# Tuning a nanobody against a Holliday junction resolvase

The starting design is a 125-residue nanobody (VHH) that sits against a mostly helical face of a Holliday junction resolvase from Bacillaceae, using all three CDR loops and part of its framework.

Target sequence: MIQLTIPGKPVPAVRMTQKSMYKNKYAQRYLLYKRKVGWIAKQHMKGKPIEGHVGVKLTHYIHGNRADIDNLFKGVTDALNKIVYKDDRQVKHMESRITPCKKEEQRTEIEIYELDSYGNIAN

Starting design: QVQLQESGGGLVQAGGSLRLSCTTSGFTSGIYIISWFRQAPGEEREFVGAINWKGDITDYADSVEGRFTISRDNAKNTFYLQMNSLKTEDTAVYYCAREDLTLSDLDGPFGPDVWGQGTQVTVSS

Computed backbone of the complex, before any changes:
Amino acid sequence: MIQLTIPGKPVPAVRMTQKSMYKNKYAQRYLLYKRKVGWIAKQHMKGKPIEGHVGVKLTHYIHGNRADIDNLFKGVTDALNKIVYKDDRQVKHMESRITPCKKEEQRTEIEIYELDSYGNIAN
Amino acid sequence: QVQLQESGGGLVQAGGSLRLSCTTSGFTSGIYIISWFRQAPGEEREFVGAINWKGDITDYADSVEGRFTISRDNAKNTFYLQMNSLKTEDTAVYYCAREDLTLSDLDGPFGPDVWGQGTQVTVSS
Repeated sequence: MIQLTIPGKPVPAVRMTQKSMYKNKYAQRYLLYKRKVGWIAKQHMKGKPIEGHVGVKLTHYIHGNRADIDNLFKGVTDALNKIVYKDDRQVKHMESRITPCKKEEQRTEIEIYELDSYGNIAN
Repeated sequence: QVQLQESGGGLVQAGGSLRLSCTTSGFTSGIYIISWFRQAPGEEREFVGAINWKGDITDYADSVEGRFTISRDNAKNTFYLQMNSLKTEDTAVYYCAREDLTLSDLDGPFGPDVWGQGTQVTVSS
């Protein structure tokens, strides 16, 4: 099992094209966040990506206004691609939740676990 | 040829401040990120923070948030890492790095394409 904490306000995925990276501040913010997530994950991996199926559990701690939970989940799982797993199609179980918190406590808690051939958590 | 050169490292007492520079050369117009990293002896390289090419969007590691600030020179050739309230734990070789976003896999892993040589920062108690 891999456990990670991504500090700071959770940032939802934004459609990434060459034009959007150049013109869209939300895309630029997401890009920097995606790179932060990727580096934190890379430091924890110490090795090659997981080859088999995985489950992903995310808890997003957000103060105030909510973001679309689907885009929050996508934002993190895309950032982990080719670092924790080779392909996000390896993700066969997912759980995502938004939890209210104080502004200074905003973060995303990430759990990644391997699945056996029946889709259960591997021992 | 794109090059980055760090400068401004040195010895400083705990609680003090130090400003690092990352001078860029050979950059063409484009979309990129400048990131700062640090590496203590026997440790892996640690992300410190990043800034977009325009200099107006930043993000930081939790360990430095509120103490370090990344900024860009108005002439757009130099990026800075302002380090305040320094702790002995901040002792490391500091690197700046660039990721060219026109060449990056947008759905792929983090990958700077150019690294500086590093500058030593030593914080004494």

Numbering runs sequentially along each chain and follows no antibody scheme. The binder lays hydrophobic side chains on the target's Met21, Tyr22, Leu31, Leu32 and Trp39. Its Asp56, Asp59 and Glu99 form salt bridges with the target's Lys25, Lys36 and Arg35, respectively. All structures here are computed, so every effect on binding is a prediction rather than a measurement. Each trial makes one or more swaps in the best design so far, called the incumbent.

## 1. D100R, S104K and D107G

In CDR3, Asp100 has no steady target contact, Ser104 grazes target Arg35, and Asp107 pairs with target Lys34. Introducing these swaps greatly increases predicted affinity, and all three carry forward.

Arg100 and Lys104 make no lasting contact, and Gly107 only brushes target Lys82. The contacts do not explain the gain, and no single swap can take the credit.

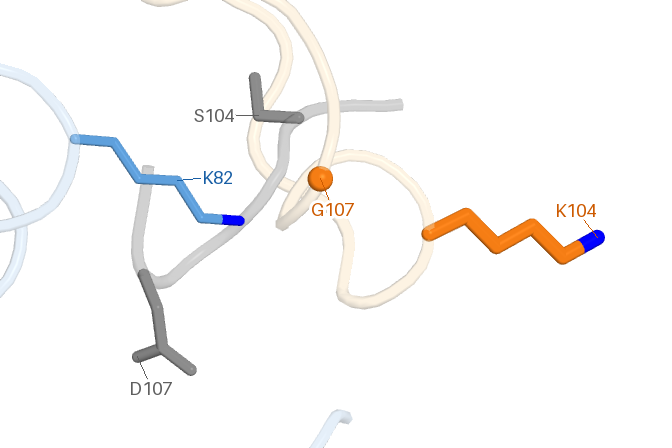
D107G and S104K near target Lys82, with the old binder overlaid on the new pose, old side chains gray, new ones orange and target residues blue. Each close-up shows one of several predicted models, with close polar atoms joined by dashes; the discussion ignores those that don't recur across predictions.

## 2. L101D and F110V

CDR3's Leu101 rests on target Leu31, while Phe110 fits against target Gly38, Trp39, Lys42 and Ile83. With these swaps made, the incumbent is expected to remain the better binder.

Asp101 hardly reaches Leu31, and Val110 keeps only Ile83. Lost hydrophobic packing at either site could account for the drop.

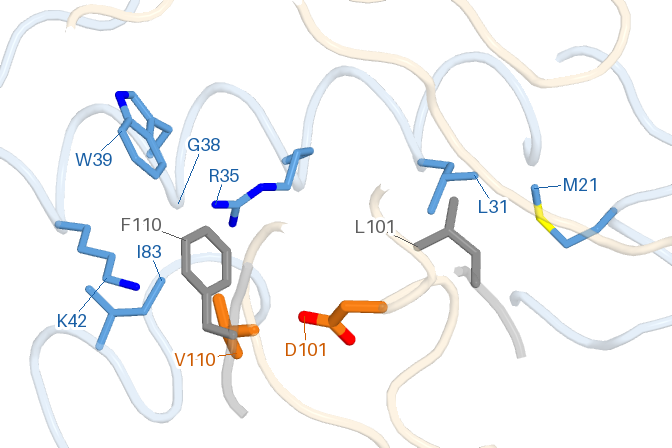
F110V and L101D, with target residues including Leu31, Trp39 and Ile83.

## 3. I33S, N52S and F110M

Ile33 in CDR1 lies against target Leu32 and Arg35, Asn52 in CDR2 skims target Gln28 and Leu32, and Phe110 covers the target's Trp39 patch. Modelled in complex, the variant appears to be a weaker binder and is dropped.

Ser52 gains a hydrogen bond to Gln28, but Ser33 makes only glancing contact and Met110 has no steady partner. The new bond probably cannot repay the lost packing.

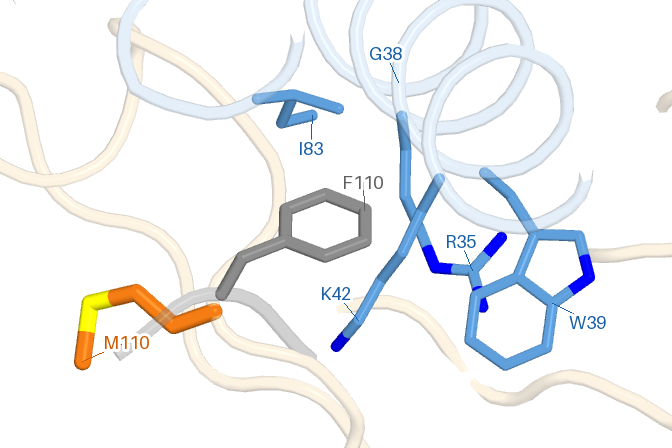
F110M with target Arg35, Gly38, Trp39, Lys42 and Ile83.

## 4. T58Y and P112I

The backbone of CDR2's Thr58 hydrogen-bonds to target Arg29, and CDR3's Pro112 sits on target Trp39. Introducing the pair lowers predicted affinity, so the incumbent stays.

Tyr58 loses the hydrogen bond and Ile112 scarcely meets Trp39. The larger side chains may fit poorly where the originals lay close to the helix.

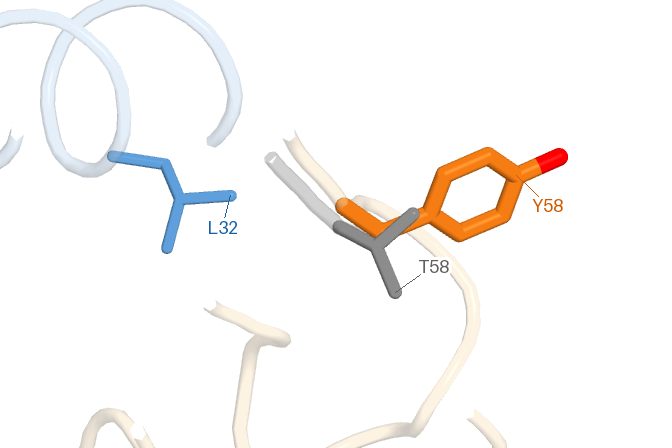
T58Y beside target Leu32.

## 5. D59W

Asp59 in CDR2 forms salt bridges with target Arg29 and Lys36. If it becomes tryptophan, the incumbent is predicted to be the stronger of the two.

Trp59 still leans on Lys36, but both bridges vanish, as does the one from binder Asp56 to target Lys25. This basic stretch seems to prefer a complementary charge to aromatic bulk.

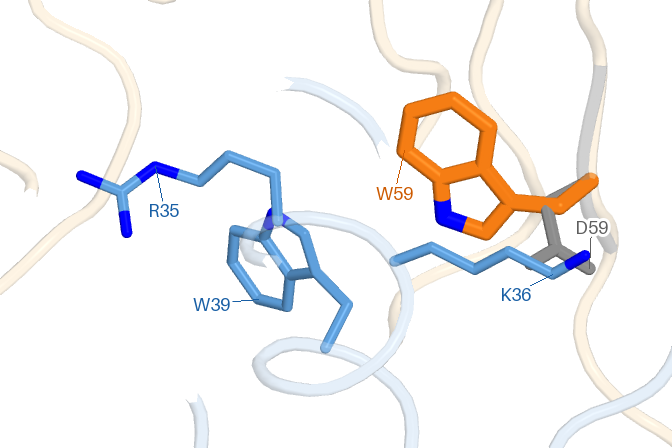
D59W with target Arg35, Lys36 and Trp39, the old binder overlaid on the new pose.

## 6. G30W, L106Q and G111Y

Gly30 in CDR1 and Leu106 in CDR3 have no steady contacts in the incumbent, and Gly111 grazes target Trp39. The modelled variant looks like a far weaker binder and is discarded.

Trp30 reaches target Met21 and Tyr22, Tyr111 meets target Lys42, and Gln106 brushes target Lys82. However, the binder shifts, and CDR2 loses its polar links to target Lys25 and Arg29. Large rings in place of glycines may add local contact at the expense of the overall fit.

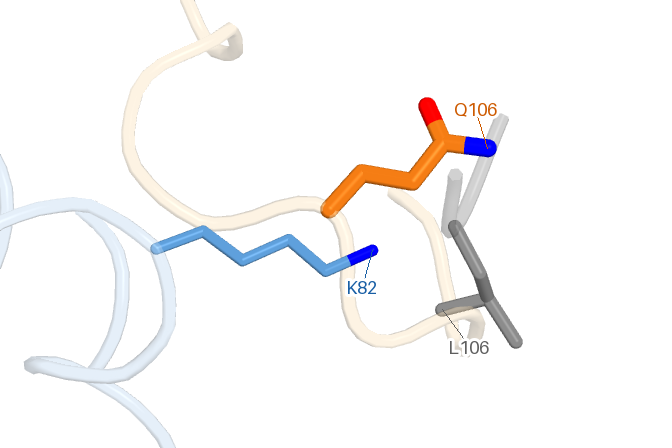
L106Q near target Lys82.

## 7. L101F

Binder Leu101 lies against target Leu31. Introducing phenylalanine increases predicted affinity, and the variant becomes the incumbent.

Phe101 keeps Leu31 and adds target Arg35, which binder Phe110 now touches too. The broad ring probably covers both the leucine and the arginine's long side chain better.

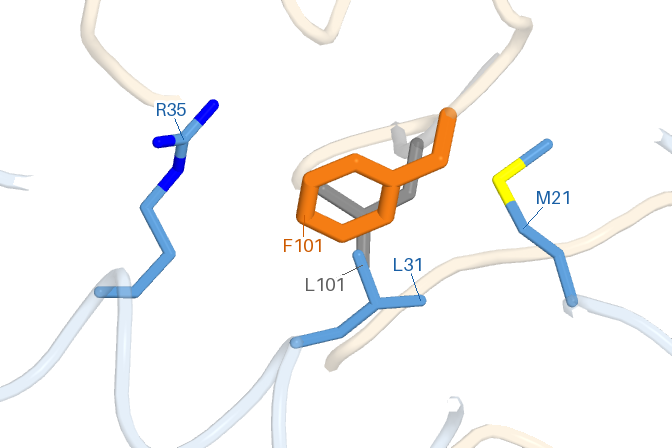
L101F with target Met21, Leu31 and Arg35.

## 8. N52L and D56T

In CDR2, Asn52 hydrogen-bonds to target Gln28 and Asp56 pairs with target Lys25. With both swaps made, the incumbent is expected to keep its lead.

Leu52 settles against target Gln28 and Leu32, while Thr56 only skims Gln28. The added packing apparently falls short of replacing the hydrogen bond and salt bridge.

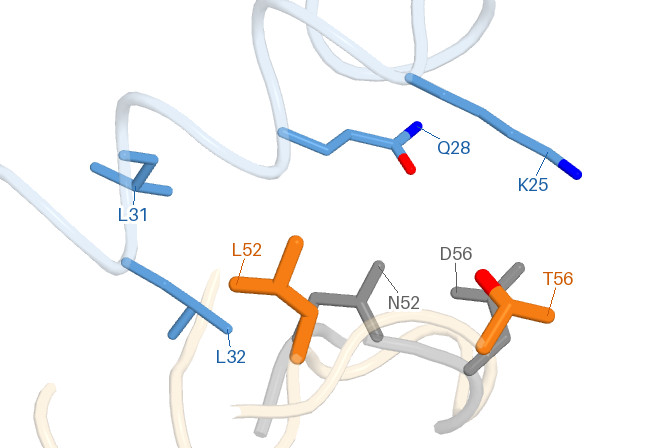
N52L and D56T with target Lys25, Gln28, Leu31 and Leu32.

## 9. I31F, I57Y and F110S

CDR1's Ile31 contacts target Met21 and Tyr22, CDR2's Ile57 contacts target Gln28 and Arg29, and Phe110 covers the target's Trp39 patch. In the model, this variant seems a much weaker binder and is set aside.

It cannot be placed reliably on the target, so its contacts are unknown. Removing the Phe110 ring is a plausible cause, though the other swaps may contribute.

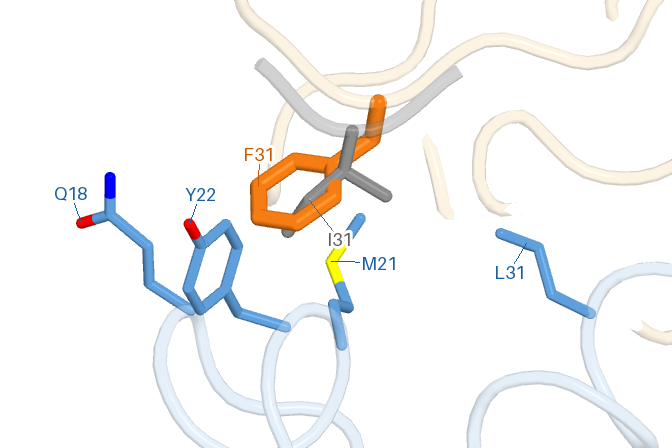
I31F with target Gln18, Met21, Tyr22 and Leu31.

## 10. D56E and P112L

Binder Asp56 bridges to target Lys25, and Pro112 rests on target Trp39. Introducing these swaps sharply decreases predicted affinity, and neither is kept.

Glu56 retains the charge but loses the bridge, suggesting that length matters too. Leu112 still meets Trp39, but binder Leu103 and Phe110 each give up some packing, so the proline may help shape CDR3.

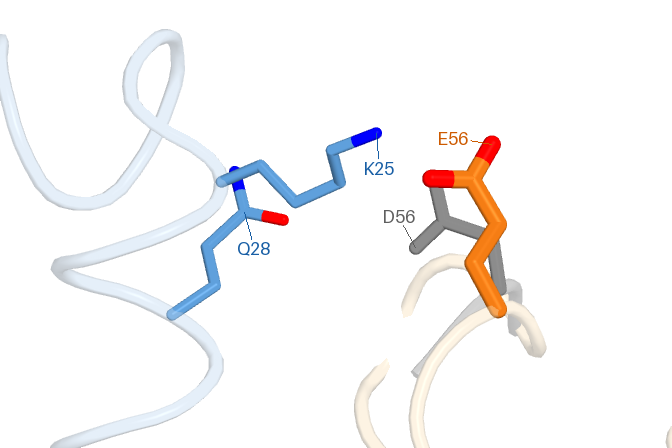
D56E with target Lys25 and Gln28.

## 11. E99Q

Glu99 in CDR3 lies along target Arg35 and forms a salt bridge with it. If this swap goes ahead, the incumbent is predicted to be by far the better binder.

Gln99 hardly touches Arg35, the pose moves, and the binder's framework Phe47 leaves target Lys36 and Trp39. Because glutamine is nearly the same size as glutamate, the result points to the charge itself.

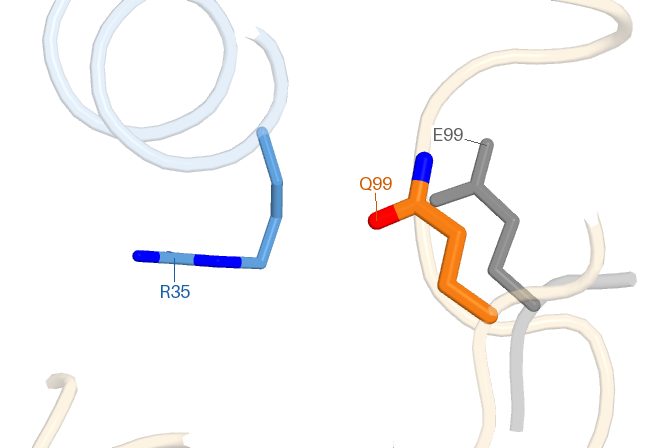
E99Q beside target Arg35.

## 12. L106V

In the current incumbent, Leu106 contacts target Met16 and Met21. The modelled variant seems to bind about equally well, and the incumbent stays.

Val106 holds Met21 but releases Met16, as does binder Leu103. Those Met16 contacts appear to contribute little.

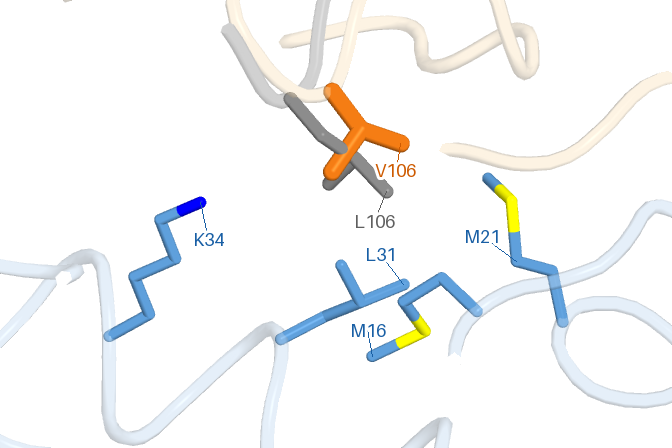
L106V with target Met16, Met21, Leu31 and Lys34.

## 13. I33L, I57W and F110W

Binder Ile33 meets target Leu32 and Arg35, Ile57 meets target Gln28 and Arg29, and Phe110 occupies the target's Trp39 patch. Introducing the three swaps greatly reduces predicted affinity, and all are dropped.

Leu33 keeps the same partners, but in a shifted pose Trp57 moves to target Leu32 and Trp110 to target Leu31 and Arg35. Tryptophan may be too large for one or both original sites.

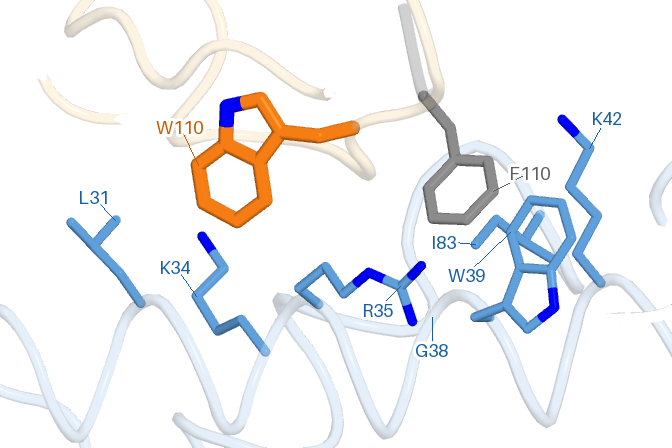
F110W with target residues including Leu31, Arg35 and Trp39.

## 14. E99I and L106P

Binder Glu99 pairs with target Arg35, and Leu106 lies on target Met16 and Met21. With these swaps made, the incumbent is expected to remain much the stronger binder.

Pro106 keeps both methionines, and Ile99 touches Arg35 without a salt bridge. As in trial 11, the missing charge is a likely cause, although proline could also distort the loop.

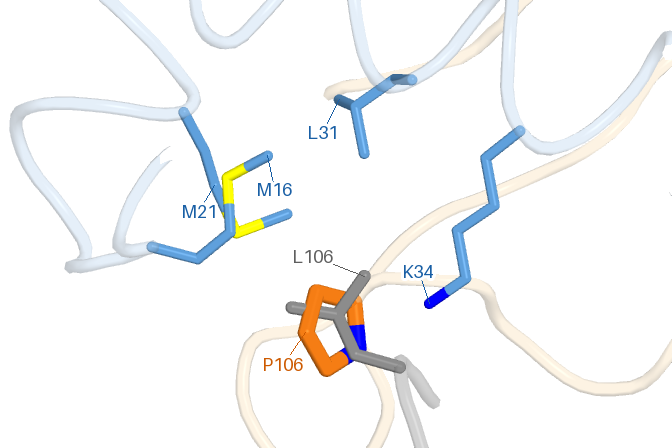
L106P with target Met16, Met21, Leu31 and Lys34.

## 15. L103G and G107D

CDR3's Leu103 contacts target Met16, Thr17 and Met21. Gly107, which here reverts to its starting aspartate, grazes target Lys82. Modelled in complex, the variant appears to be a stronger binder and becomes the incumbent.

The Gly103 backbone hydrogen-bonds to target Gln18, while Asp107 has no steady contact. Binder Ile31 also gains Gln18, and Leu106 gains target Thr17. Glycine may let the loop settle closer, but the two swaps are not tested separately.

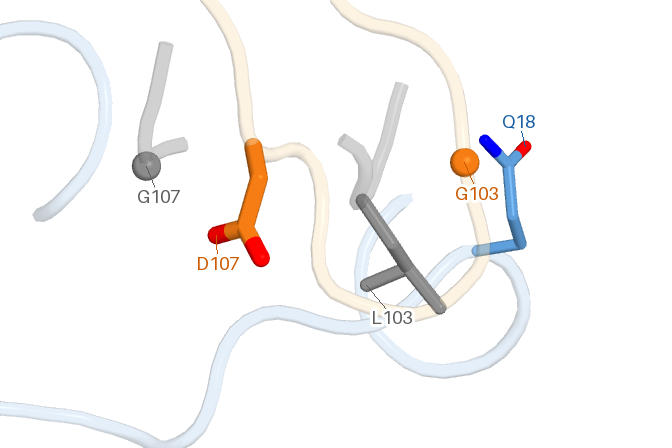
L103G and G107D with target Gln18, the old binder overlaid on the new pose.

## 16. I51Y

Ile51 in CDR2 only brushes target Leu32. Introducing tyrosine decreases predicted affinity, so isoleucine stays.

Tyr51 touches Leu32 just as lightly, and binder Phe47 loses a backbone hydrogen bond to target Gln43. The local contacts offer no explanation, and the effect may be indirect.

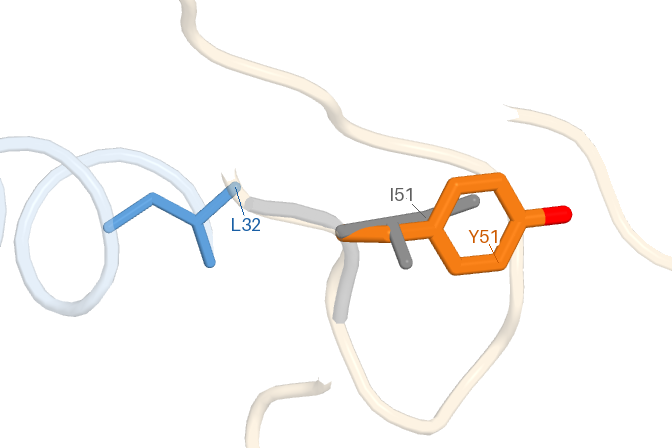
I51Y near target Leu32.

## 17. D56N, F101T and D105G

Binder Asp56 pairs with target Lys25, Phe101 covers target Leu31 and Arg35, and Asp105 skims target Met16 and Thr17. If all three change, the incumbent is predicted to stay ahead.

Asn56 trades the salt bridge for a hydrogen bond to target Gln28, Thr101 keeps only Leu31, and Gly105 makes no stable contact. Binder Gly103 also loses its bond to target Gln18. Any of these losses could contribute.

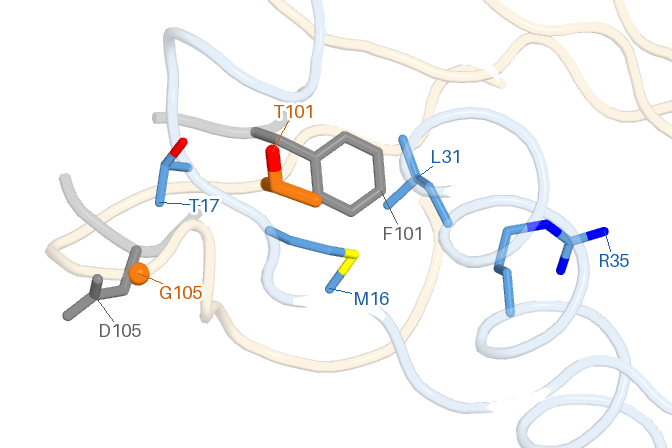
F101T and D105G with target Met16, Thr17, Leu31 and Arg35.

## 18. A50Q, I51M and F101D

In CDR2, Ala50 sits against target Leu32 and Ile51 grazes it, while CDR3's Phe101 covers target Leu31 and Arg35. The modelled variant seems a far weaker binder and is not kept.

Gln50 hydrogen-bonds to the Leu32 backbone, Met51 stays peripheral, and Asp101 forms a salt bridge with Arg35. Yet binder Thr58 and Gly103 lose their backbone bonds to the target. Crowding at position 50 or loss of the ring at 101 may outweigh the new polar contacts.

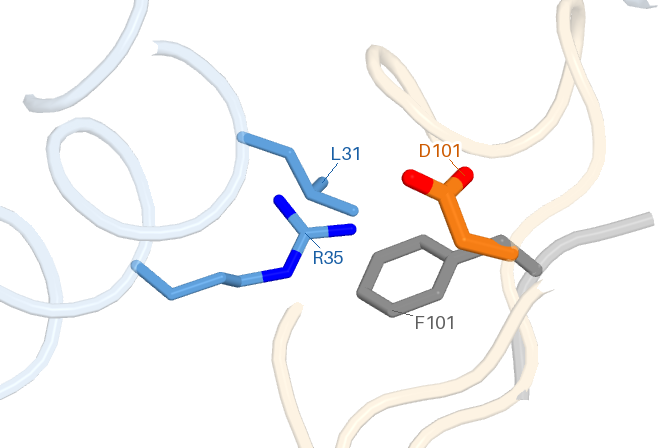
F101D with target Leu31 and Arg35.

## The resulting design

The best design overall comes from trial 15. It carries D100R, L101F, L103G and S104K, all in CDR3, with position 107 back at aspartate. Its interface is modelled with confidence, and it is predicted to bind far better than the starting design.

Final design: QVQLQESGGGLVQAGGSLRLSCTTSGFTSGIYIISWFRQAPGEEREFVGAINWKGDITDYADSVEGRFTISRDNAKNTFYLQMNSLKTEDTAVYYCARERFTGKDLDGPFGPDVWGQGTQVTVSS

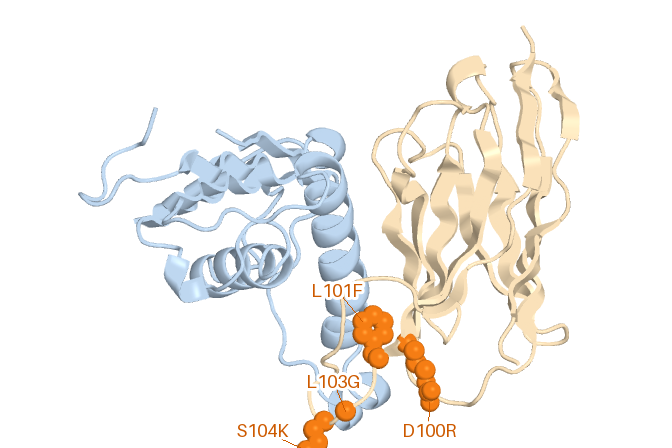
The whole final complex, with the target pale blue, the binder pale orange and side chains that differ from the start as orange spheres.

## What this target wants from a binder

The predictions favor acidic side chains facing the target's basic ones: binder Glu99 at Arg35, Asp59 at Arg29 and Lys36, and Asp56 at Lys25. Single swaps support the first two, while Asp56 changes only alongside other residues.

They also favor well-fitted hydrophobic groups, with binder Phe101 over target Leu31 and Arg35, and binder Phe110 and Pro112 at target Trp39. Every variant that replaces Phe110, Pro112 or the isoleucines at 31, 33 and 57 fares worse, although none isolates those positions. Binder position 106 tolerates valine. Gly103, Arg100 and Lys104 are worth keeping as members of favorable combinations.

The models argue against neutralizing the paired acids, putting small polar residues at binder position 101, and adding bulk across CDR2 positions 50 to 59. In these predictions, a new contact seldom pays when it comes with a displaced pose or a broken salt bridge at Asp56, Asp59 or Glu99.